An arginine on a helix of Cas2, a bacterial CRISPR-associated endoribonuclease, meets three side chains of the starting nanobody at once: a glutamate, a proline and a tyrosine. The site around it combines charged helical residues with a neighbouring patch of methionine, valine and tyrosine.

Target sequence: MRDLILNKYELMWMMVLFDLPVIEKKERKDATEFRKFLLDNGFSMVQYSIYTKLFSGKDACEKYYKMIHDNLPTKGKVDIITITDRQYGNIISYNAGEKRQKKQPEQFLLF

Starting nanobody: QVQLVESGGGPVEAGGSLRLSCAASGRDLNAYILAWFRQAPGKEREFLSVLRWFDGSTSIADSVKGRFTMSRDPAKITVYLQMNGLKPEDTAVYYCAAQLAEPNPPVSESEYYDDWGQGTQVTVSS

Predicted structure:
């Protein structure tokens, strides 16, 4: 029972991945507006087309799925994946061939 | 919206140096690129340099390469334009601007920068 309650509030990362056209001026403007929308709602850019936000639990993510759907650009692809903080910390990342660790709230603070 | 405030302009003799500063606030800059432009009287705005806040990488326009460099201070949330070997033709109002980062951004086209400072005057005397 205690473990089920703790799992209910497990930290979750929502990752918004997108590929938006920017050939036409309107397309570029729409893409910029979507990026601003994500930033205005607490997402951070981790790569050019990957924006992430930390949530206090799975239930907190659900409101954001609808909000993003209602603000989608008219063209392009948008994927949303939600993973646990443990899974986020297990992401293998490289910078110019060197391995790096993803920033996490508690691990980052301990350094 | 990013607020941008330039400083460091003023009169300088030909051959001299100036360092311009642009203090930024209002948003986390990690998702932004910042650029320097200048505008001489009767001319269009000219792109000079750009810096990607995410990793600090820079690019400099060919017209000023070797004389101007762009840098940042993350602690002060400030970008700089170091100008050396100044010439009378460098006389202009210098502007700091910001746009959102994206793959292959249109760095040299002023119309794609949403946020602008008020500018700082640089006057180079012969």
């Amino acid at each position: 029972m205690r473990d089920l309650i703790l799992n209910k509030y497990e930290l979750m990362w929502m990752m918004v991945l997108f590929d938006l056209p920017v050939i036409e001026k309107k397309e570029r403007k729409d893409a910029t507006e979507f990026r601003k929308f994500l930033l205005d709602n607490g997402f951070s850019m981790v790569q050019y087309s990957i924006y992430t936000k930390l949530f206090s639990g799975k239930d907190a993510c659900e409101k954001y799925y609808k909000m993003i759907h209602d603000n989608l650009p008219t063209k392009g692809k948008v994927d949303i994946i939600t993973i646990t903080d443990r899974q986020y910390g297990n992401i293998i990342s490289y910078n110019a061939g060197e391995k790096r660790q993803k920033k996490q709230p508690e691990q980052f603070l301990l350094f | 919206q990013v607020q941008l405030v330039e400083s460091g302009g003023g009169p300088v003799e030909a051959g001299g140096s100036l360092r311009l500063s642009c203090a930024a606030s209002g948003r986390d800059l990690n998702a932004y690129i910042l650029a320097w432009f200048r505008q001489a009287p009767g001319k269009e705005r000219e792109f000079l340099s750009v810096l990607r806040w995410f990793d600090g990488s820079t690019s400099i326009a060919d017209s000023v390469k070797g004389r101007f460099t762009m840098s940042r201070d993350p602690a002060k949330i400030t970008v700089y334009l170091q100008m050396n070997g100044l010439k009378p033709e460098d006389t202009a109002v210098y502007y700091c601007a910001a746009q959102l980062a994206e793959p292959n951004p249109p760095v040299s086209e002023s119309e794609y920068y949403d946020d602008w400072g008020q500018g700082t005057q640089v006057t180079v005397s012969s």

All structures and effects here are computed, and each verdict rests on a model's assessment of the interface, not on an experiment. Residues are numbered sequentially along each chain, not by an antibody scheme. Each mutant is made from the best design so far and compared with it.

The mutation P106→W replaces a CDR3 proline that rests against that arginine, target R28. Predicted affinity decreases. The mutant cannot be placed on the target with confidence, so the idea that tryptophan is too bulky here remains a guess.

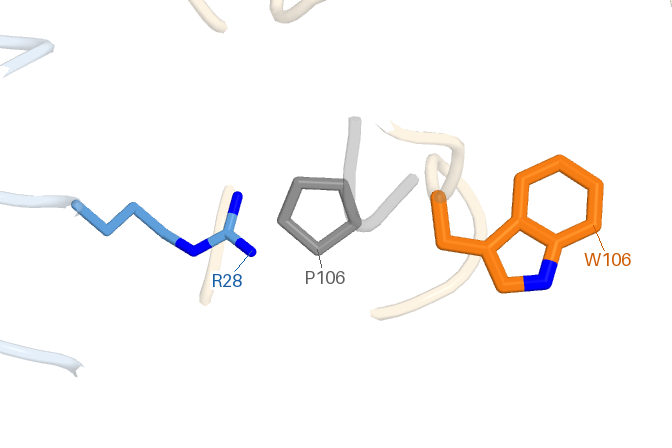
P106→W beside target R28, with the old side chain in gray, the new one in orange and target residues in blue. Dashes in these pictures mark polar contacts in a single prediction; some don't hold up in repeat predictions, and the text doesn't count them.

L100→V shortens a CDR3 side chain that lies against target R35 and K36. The change is predicted to be advantageous and is carried forward. Valine keeps both contacts and adds target L39, which binder Y32 now touches too. The smaller residue probably lets the nanobody settle closer to the helix.

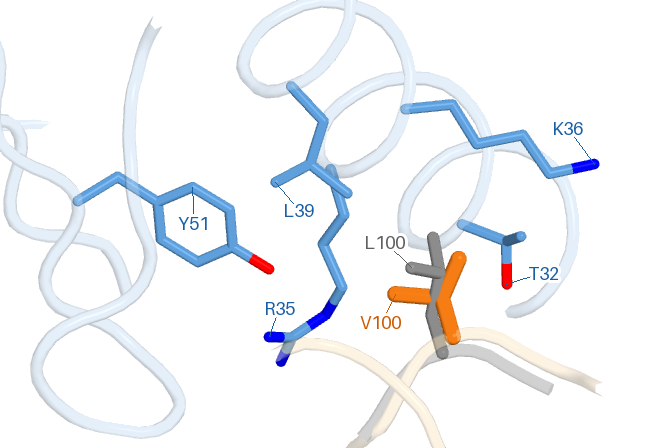
L100→V with target T32, R35, K36, L39 and Y51.

In CDR2, F54→L removes an aromatic ring that touches target M45. Predicted affinity falls, and phenylalanine stays. The nanobody shifts, and although its E102 gains contacts with target T32 and R35, leucine finds no lasting partner. It may lack the reach and flat surface needed to cover the methionine.

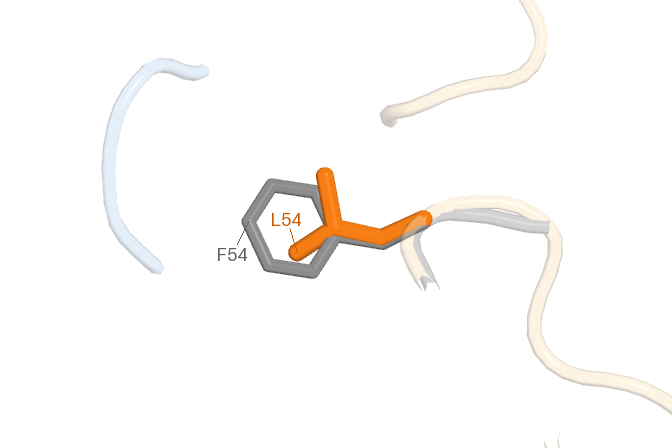
F54→L, with the old binder laid onto the new pose.

Q99→H alters a CDR3 glutamine that hydrogen-bonds to target R28. Predicted affinity increases greatly, making this the best design so far. In a shifted pose, binder H99 and V100 both lie against target T32, and binder N30 hydrogen-bonds to the backbone of target M45. V100 leaves target K36, and the salt bridge from binder E111 to target K25 is lost. A closer fit around the threonine appears to outweigh these losses.

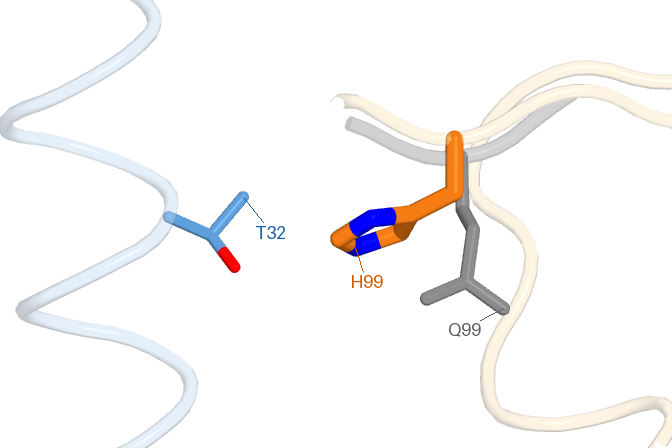
Q99→H beside target T32, with the old binder laid onto the new pose.

Binder I33, in CDR1, touches the target's terminal residue, F111. The mutation I33→N is predicted to be damaging. Asparagine makes no persistent contact, and as the pose moves, binder Y112 leaves target R28 while binder F54 gains target V46. A nonpolar side chain here may help hold the binding loops in position.

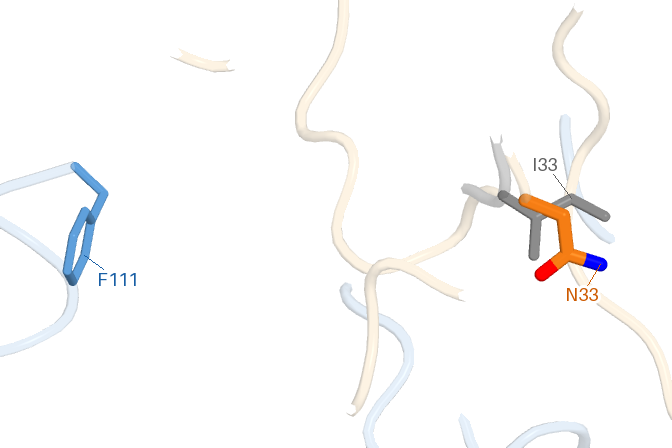
I33→N near target F111.

P106→A exchanges the proline against target R28 for a small, more flexible residue. Predicted affinity drops sharply. Alanine has no stable contact, and the nanobody moves: its E102 trades the salt bridge with R28 for target T32 and R35, its A101 loses a backbone hydrogen bond to R35, and its F54 leaves target M45. Such widespread losses suggest that proline shapes CDR3 as well as touching the arginine.

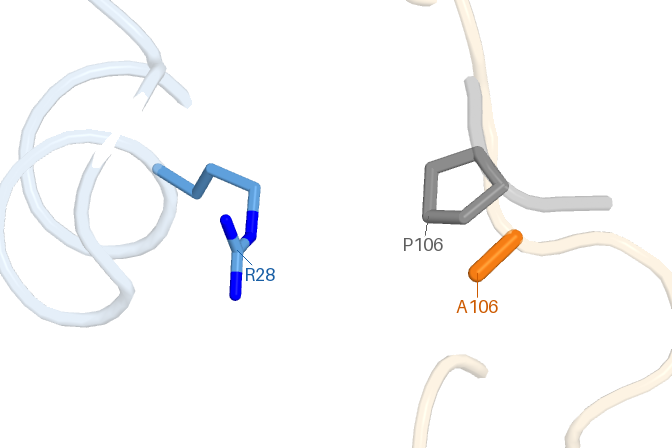
P106→A beside target R28.

In CDR2, R52→W replaces an arginine that hydrogen-bonds to target Y48 and leans on target F111. The mutation is predicted to be tolerated, with no clear gain, and is not kept. The pose shifts, and tryptophan retains a hydrogen bond to Y48 without the F111 contact. The positive charge therefore seems dispensable.

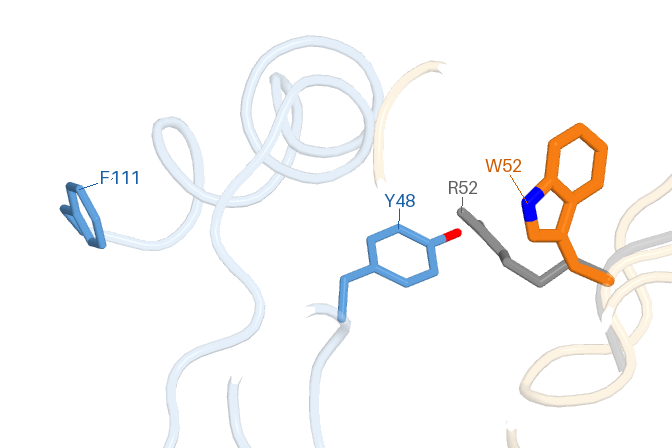
R52→W with target Y48 and F111.

R52→F replaces the same arginine, the partner of target Y48 and F111, with a ring that has no polar group. Predicted affinity increases, and the mutation is kept. Phenylalanine only grazes Y48, but nearby binder F54 gains contact with target V46. The direct contacts do not explain the gain; perhaps this ring lets F54 seat better than the longer arginine or larger tryptophan does.

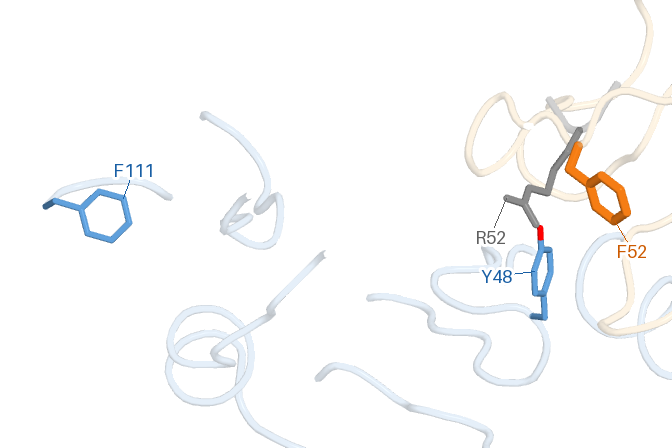
R52→F with target Y48 and F111.

Binder A101 nestles against target M45 and Y48 while its backbone hydrogen-bonds to target R35. A101→E is predicted to be severely damaging. Glutamate keeps the backbone bond and even adds a hydrogen bond to Y48, but it loses M45, and binder P103 parts from Y48. One new bond probably cannot pay for fitting a larger, charged group into a tight, mostly nonpolar space.

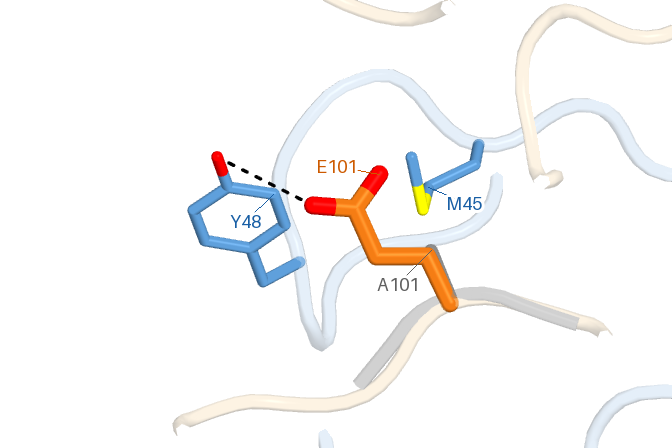
A101→E with target M45 and Y48.

H99→Y enlarges the binder ring that sits on target T32. The mutant has lower predicted affinity. Tyrosine only brushes target R28 and T32, and binder V100 slips from T32 to target K36. The larger ring seems unable to reproduce histidine's fit against the helix.

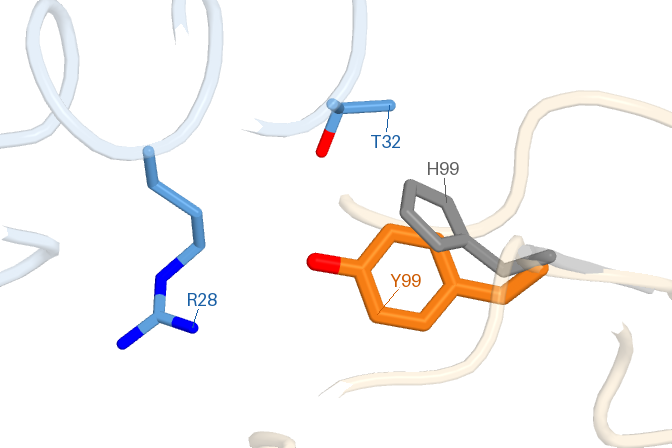
H99→Y with target R28 and T32, the old binder laid onto the new pose.

H99→G instead removes the side chain touching target T32 altogether. This is predicted to be damaging. Glycine makes no lasting contact, and binder V100 moves from T32 to target K36 and L39. Binder E102 gains a hydrogen bond to T32, but A101 and Y112 lose their holds on target R35 and R28, respectively. Taken with glutamine and tyrosine, this suggests that a compact ring best positions the loop.

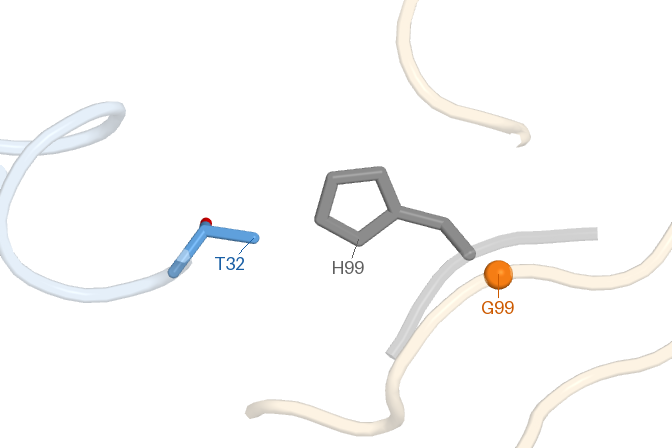
H99→G beside target T32.

P105→Y changes a CDR3 proline that only skims target R28. A large decrease in predicted affinity follows. Tyrosine makes no more of that contact, while its neighbour P106 comes away from R28. New hydrogen bonds from binder H99 and E102 to target T32 do not compensate. P105 probably matters through loop geometry, which shows how a residue can be important while hardly meeting the target.

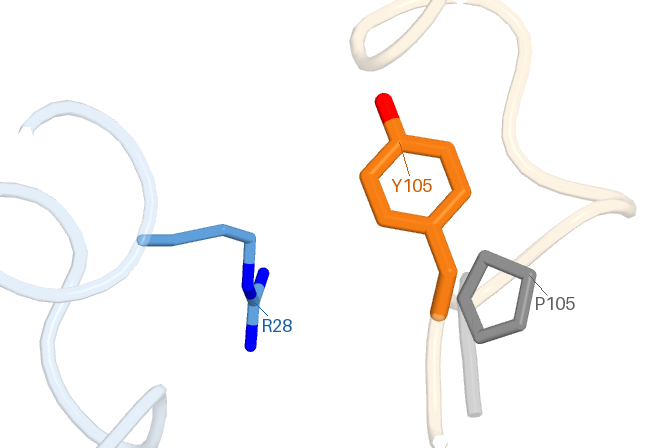
P105→Y beside target R28.

Y112→F strips the hydroxyl from a binder tyrosine lying against target R28. Predicted affinity is essentially unchanged, and tyrosine is retained. Phenylalanine makes the same contact, and binder H99 gains a hydrogen bond to target T32. The ring appears to be the useful part of this residue.

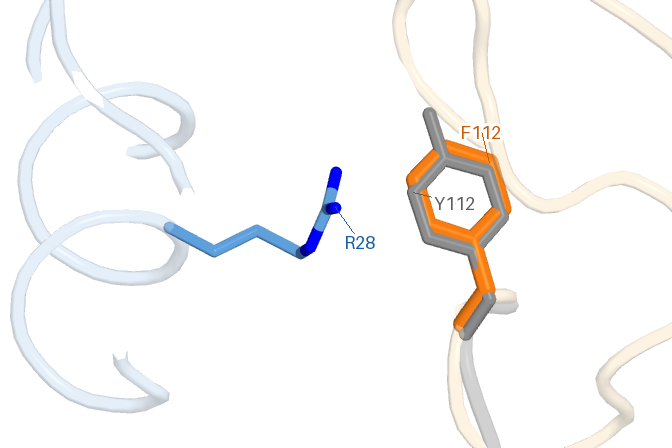
Y112→F beside target R28, with the old binder laid onto the new pose.

E102→L puts a hydrocarbon side chain in place of the binder glutamate that forms a salt bridge with target R28. Predicted affinity decreases. Leucine touches the target's R28, A31 and R35, but the pose shifts, and binder A101, P103 and Y112 lose contact with target M45, Y48 and R28, respectively. The charge pair likely fixes the loop's position in a way that nonpolar contact cannot.

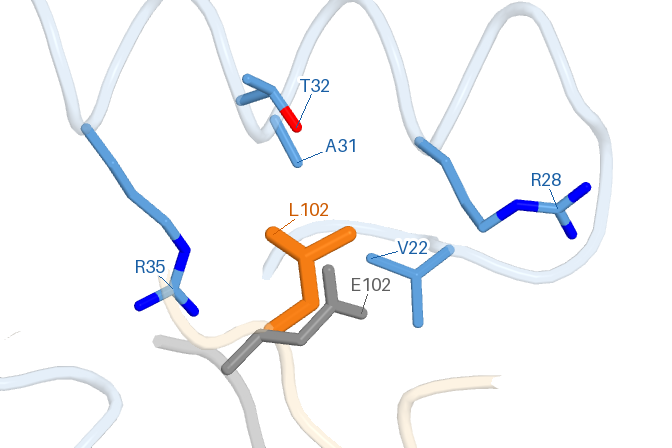
E102→L with target V22, R28, A31, T32 and R35.

In the best design so far, binder F54 spans target M45, V46 and Y48. Trimming it by F54→A is predicted to be damaging. Alanine holds none of these contacts, and the rest of the interface is unchanged. As with leucine, the likely cost is the loss of a broad ring over this nonpolar patch.

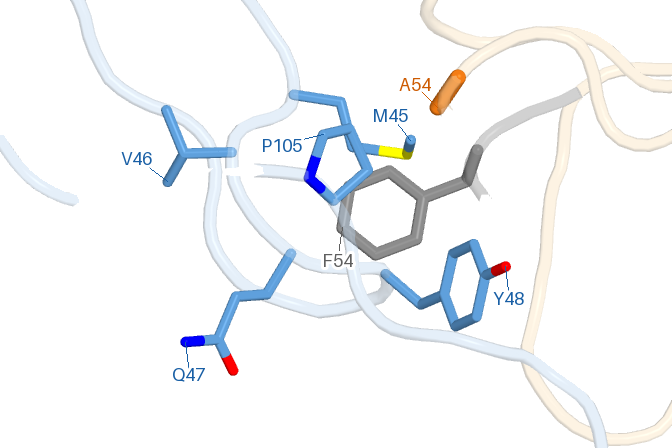
F54→A with target M45, V46, Q47 and Y48.

A31→Q lengthens a CDR1 alanine tucked against target L39 and M45. Predicted affinity falls steeply. Glutamine keeps both contacts and hydrogen-bonds to target S44, while binder E102 gains bonds to target T32. However, binder N30 loses its bond to the M45 backbone, and binder F54 and V100 leave target Y48 and T32, respectively. The longer side chain seems to disturb the fit on either side of it.

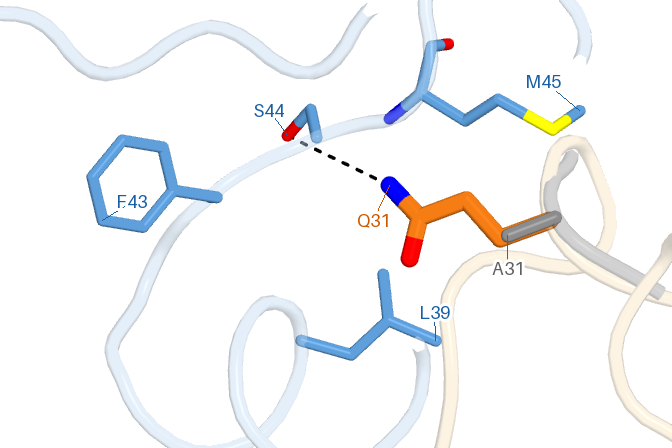
A31→Q with target L39, F43, S44 and M45.

V100→L restores the starting residue where the binder's valine now touches target T32 and R35. The reversal is predicted to be damaging. Leucine contacts target R35, K36 and L39 in a shifted pose, where K36 loses its salt bridge with binder D114 and lies near the like-charged binder R27. Valine is thus favored in two backgrounds, probably because its smaller size suits the helix surface.

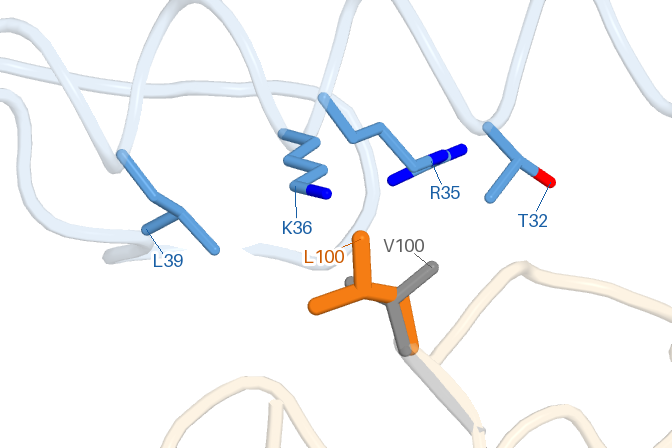
V100→L with target T32, R35, K36 and L39, the old binder laid onto the new pose.

In CDR1, R27→N replaces the arginine that forms a salt bridge with target D40. Predicted affinity goes down. Asparagine still hydrogen-bonds to D40, but the pose moves and binder F54 loses target Y48. A short, neutral side chain appears to be a poor substitute for the long, charged one.

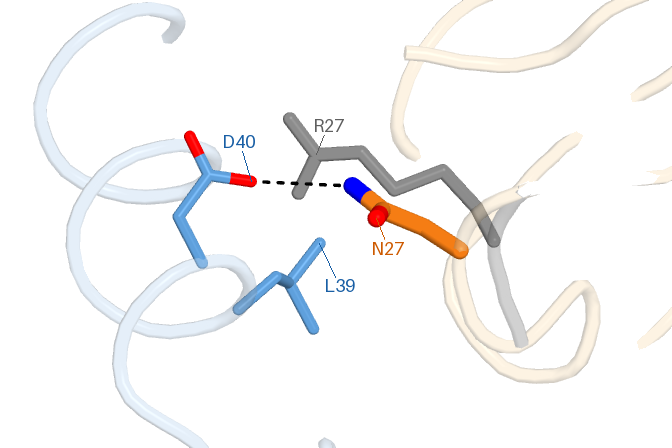
R27→N with target L39 and D40, the old binder laid onto the new pose.

The best design overall carries Q99→H, L100→V and R52→F. Its interface is modelled with confidence, and its predicted affinity is far above that of the starting nanobody.

Final sequence: QVQLVESGGGPVEAGGSLRLSCAASGRDLNAYILAWFRQAPGKEREFLSVLFWFDGSTSIADSVKGRFTMSRDPAKITVYLQMNGLKPEDTAVYYCAAHVAEPNPPVSESEYYDDWGQGTQVTVSS

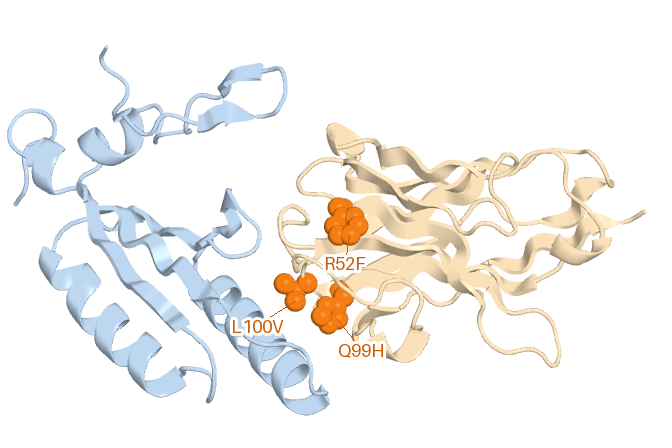
The final complex, with the target in pale blue, the binder in pale orange and the side chains that differ from the start as orange spheres.

Along the target helix, the predictions favor compact binder side chains: histidine at 99 against target T32, and valine at 100 against target T32 and R35. Target R28 is best served by a glutamate at binder position 102, a proline at 106 and an aromatic ring at 112, where the hydroxyl is optional. Proline at 105 probably supports that arrangement. Opposite charges complete this side of the interface, with binder R27 facing target D40 and binder D114, which was not itself varied, facing target K36.

On the patch formed by target M45, V46 and Y48, the predictions favor phenylalanine at binder position 54, another beside it at 52, and small alanines at 31 and 101, with isoleucine retained at 33. They disfavor long polar side chains in place of those alanines, replacement of the prolines at 105 and 106, and removal of the charges at 27 and 102. An added hydrogen bond is not expected to improve binding here when it costs the close fit of the surrounding loops.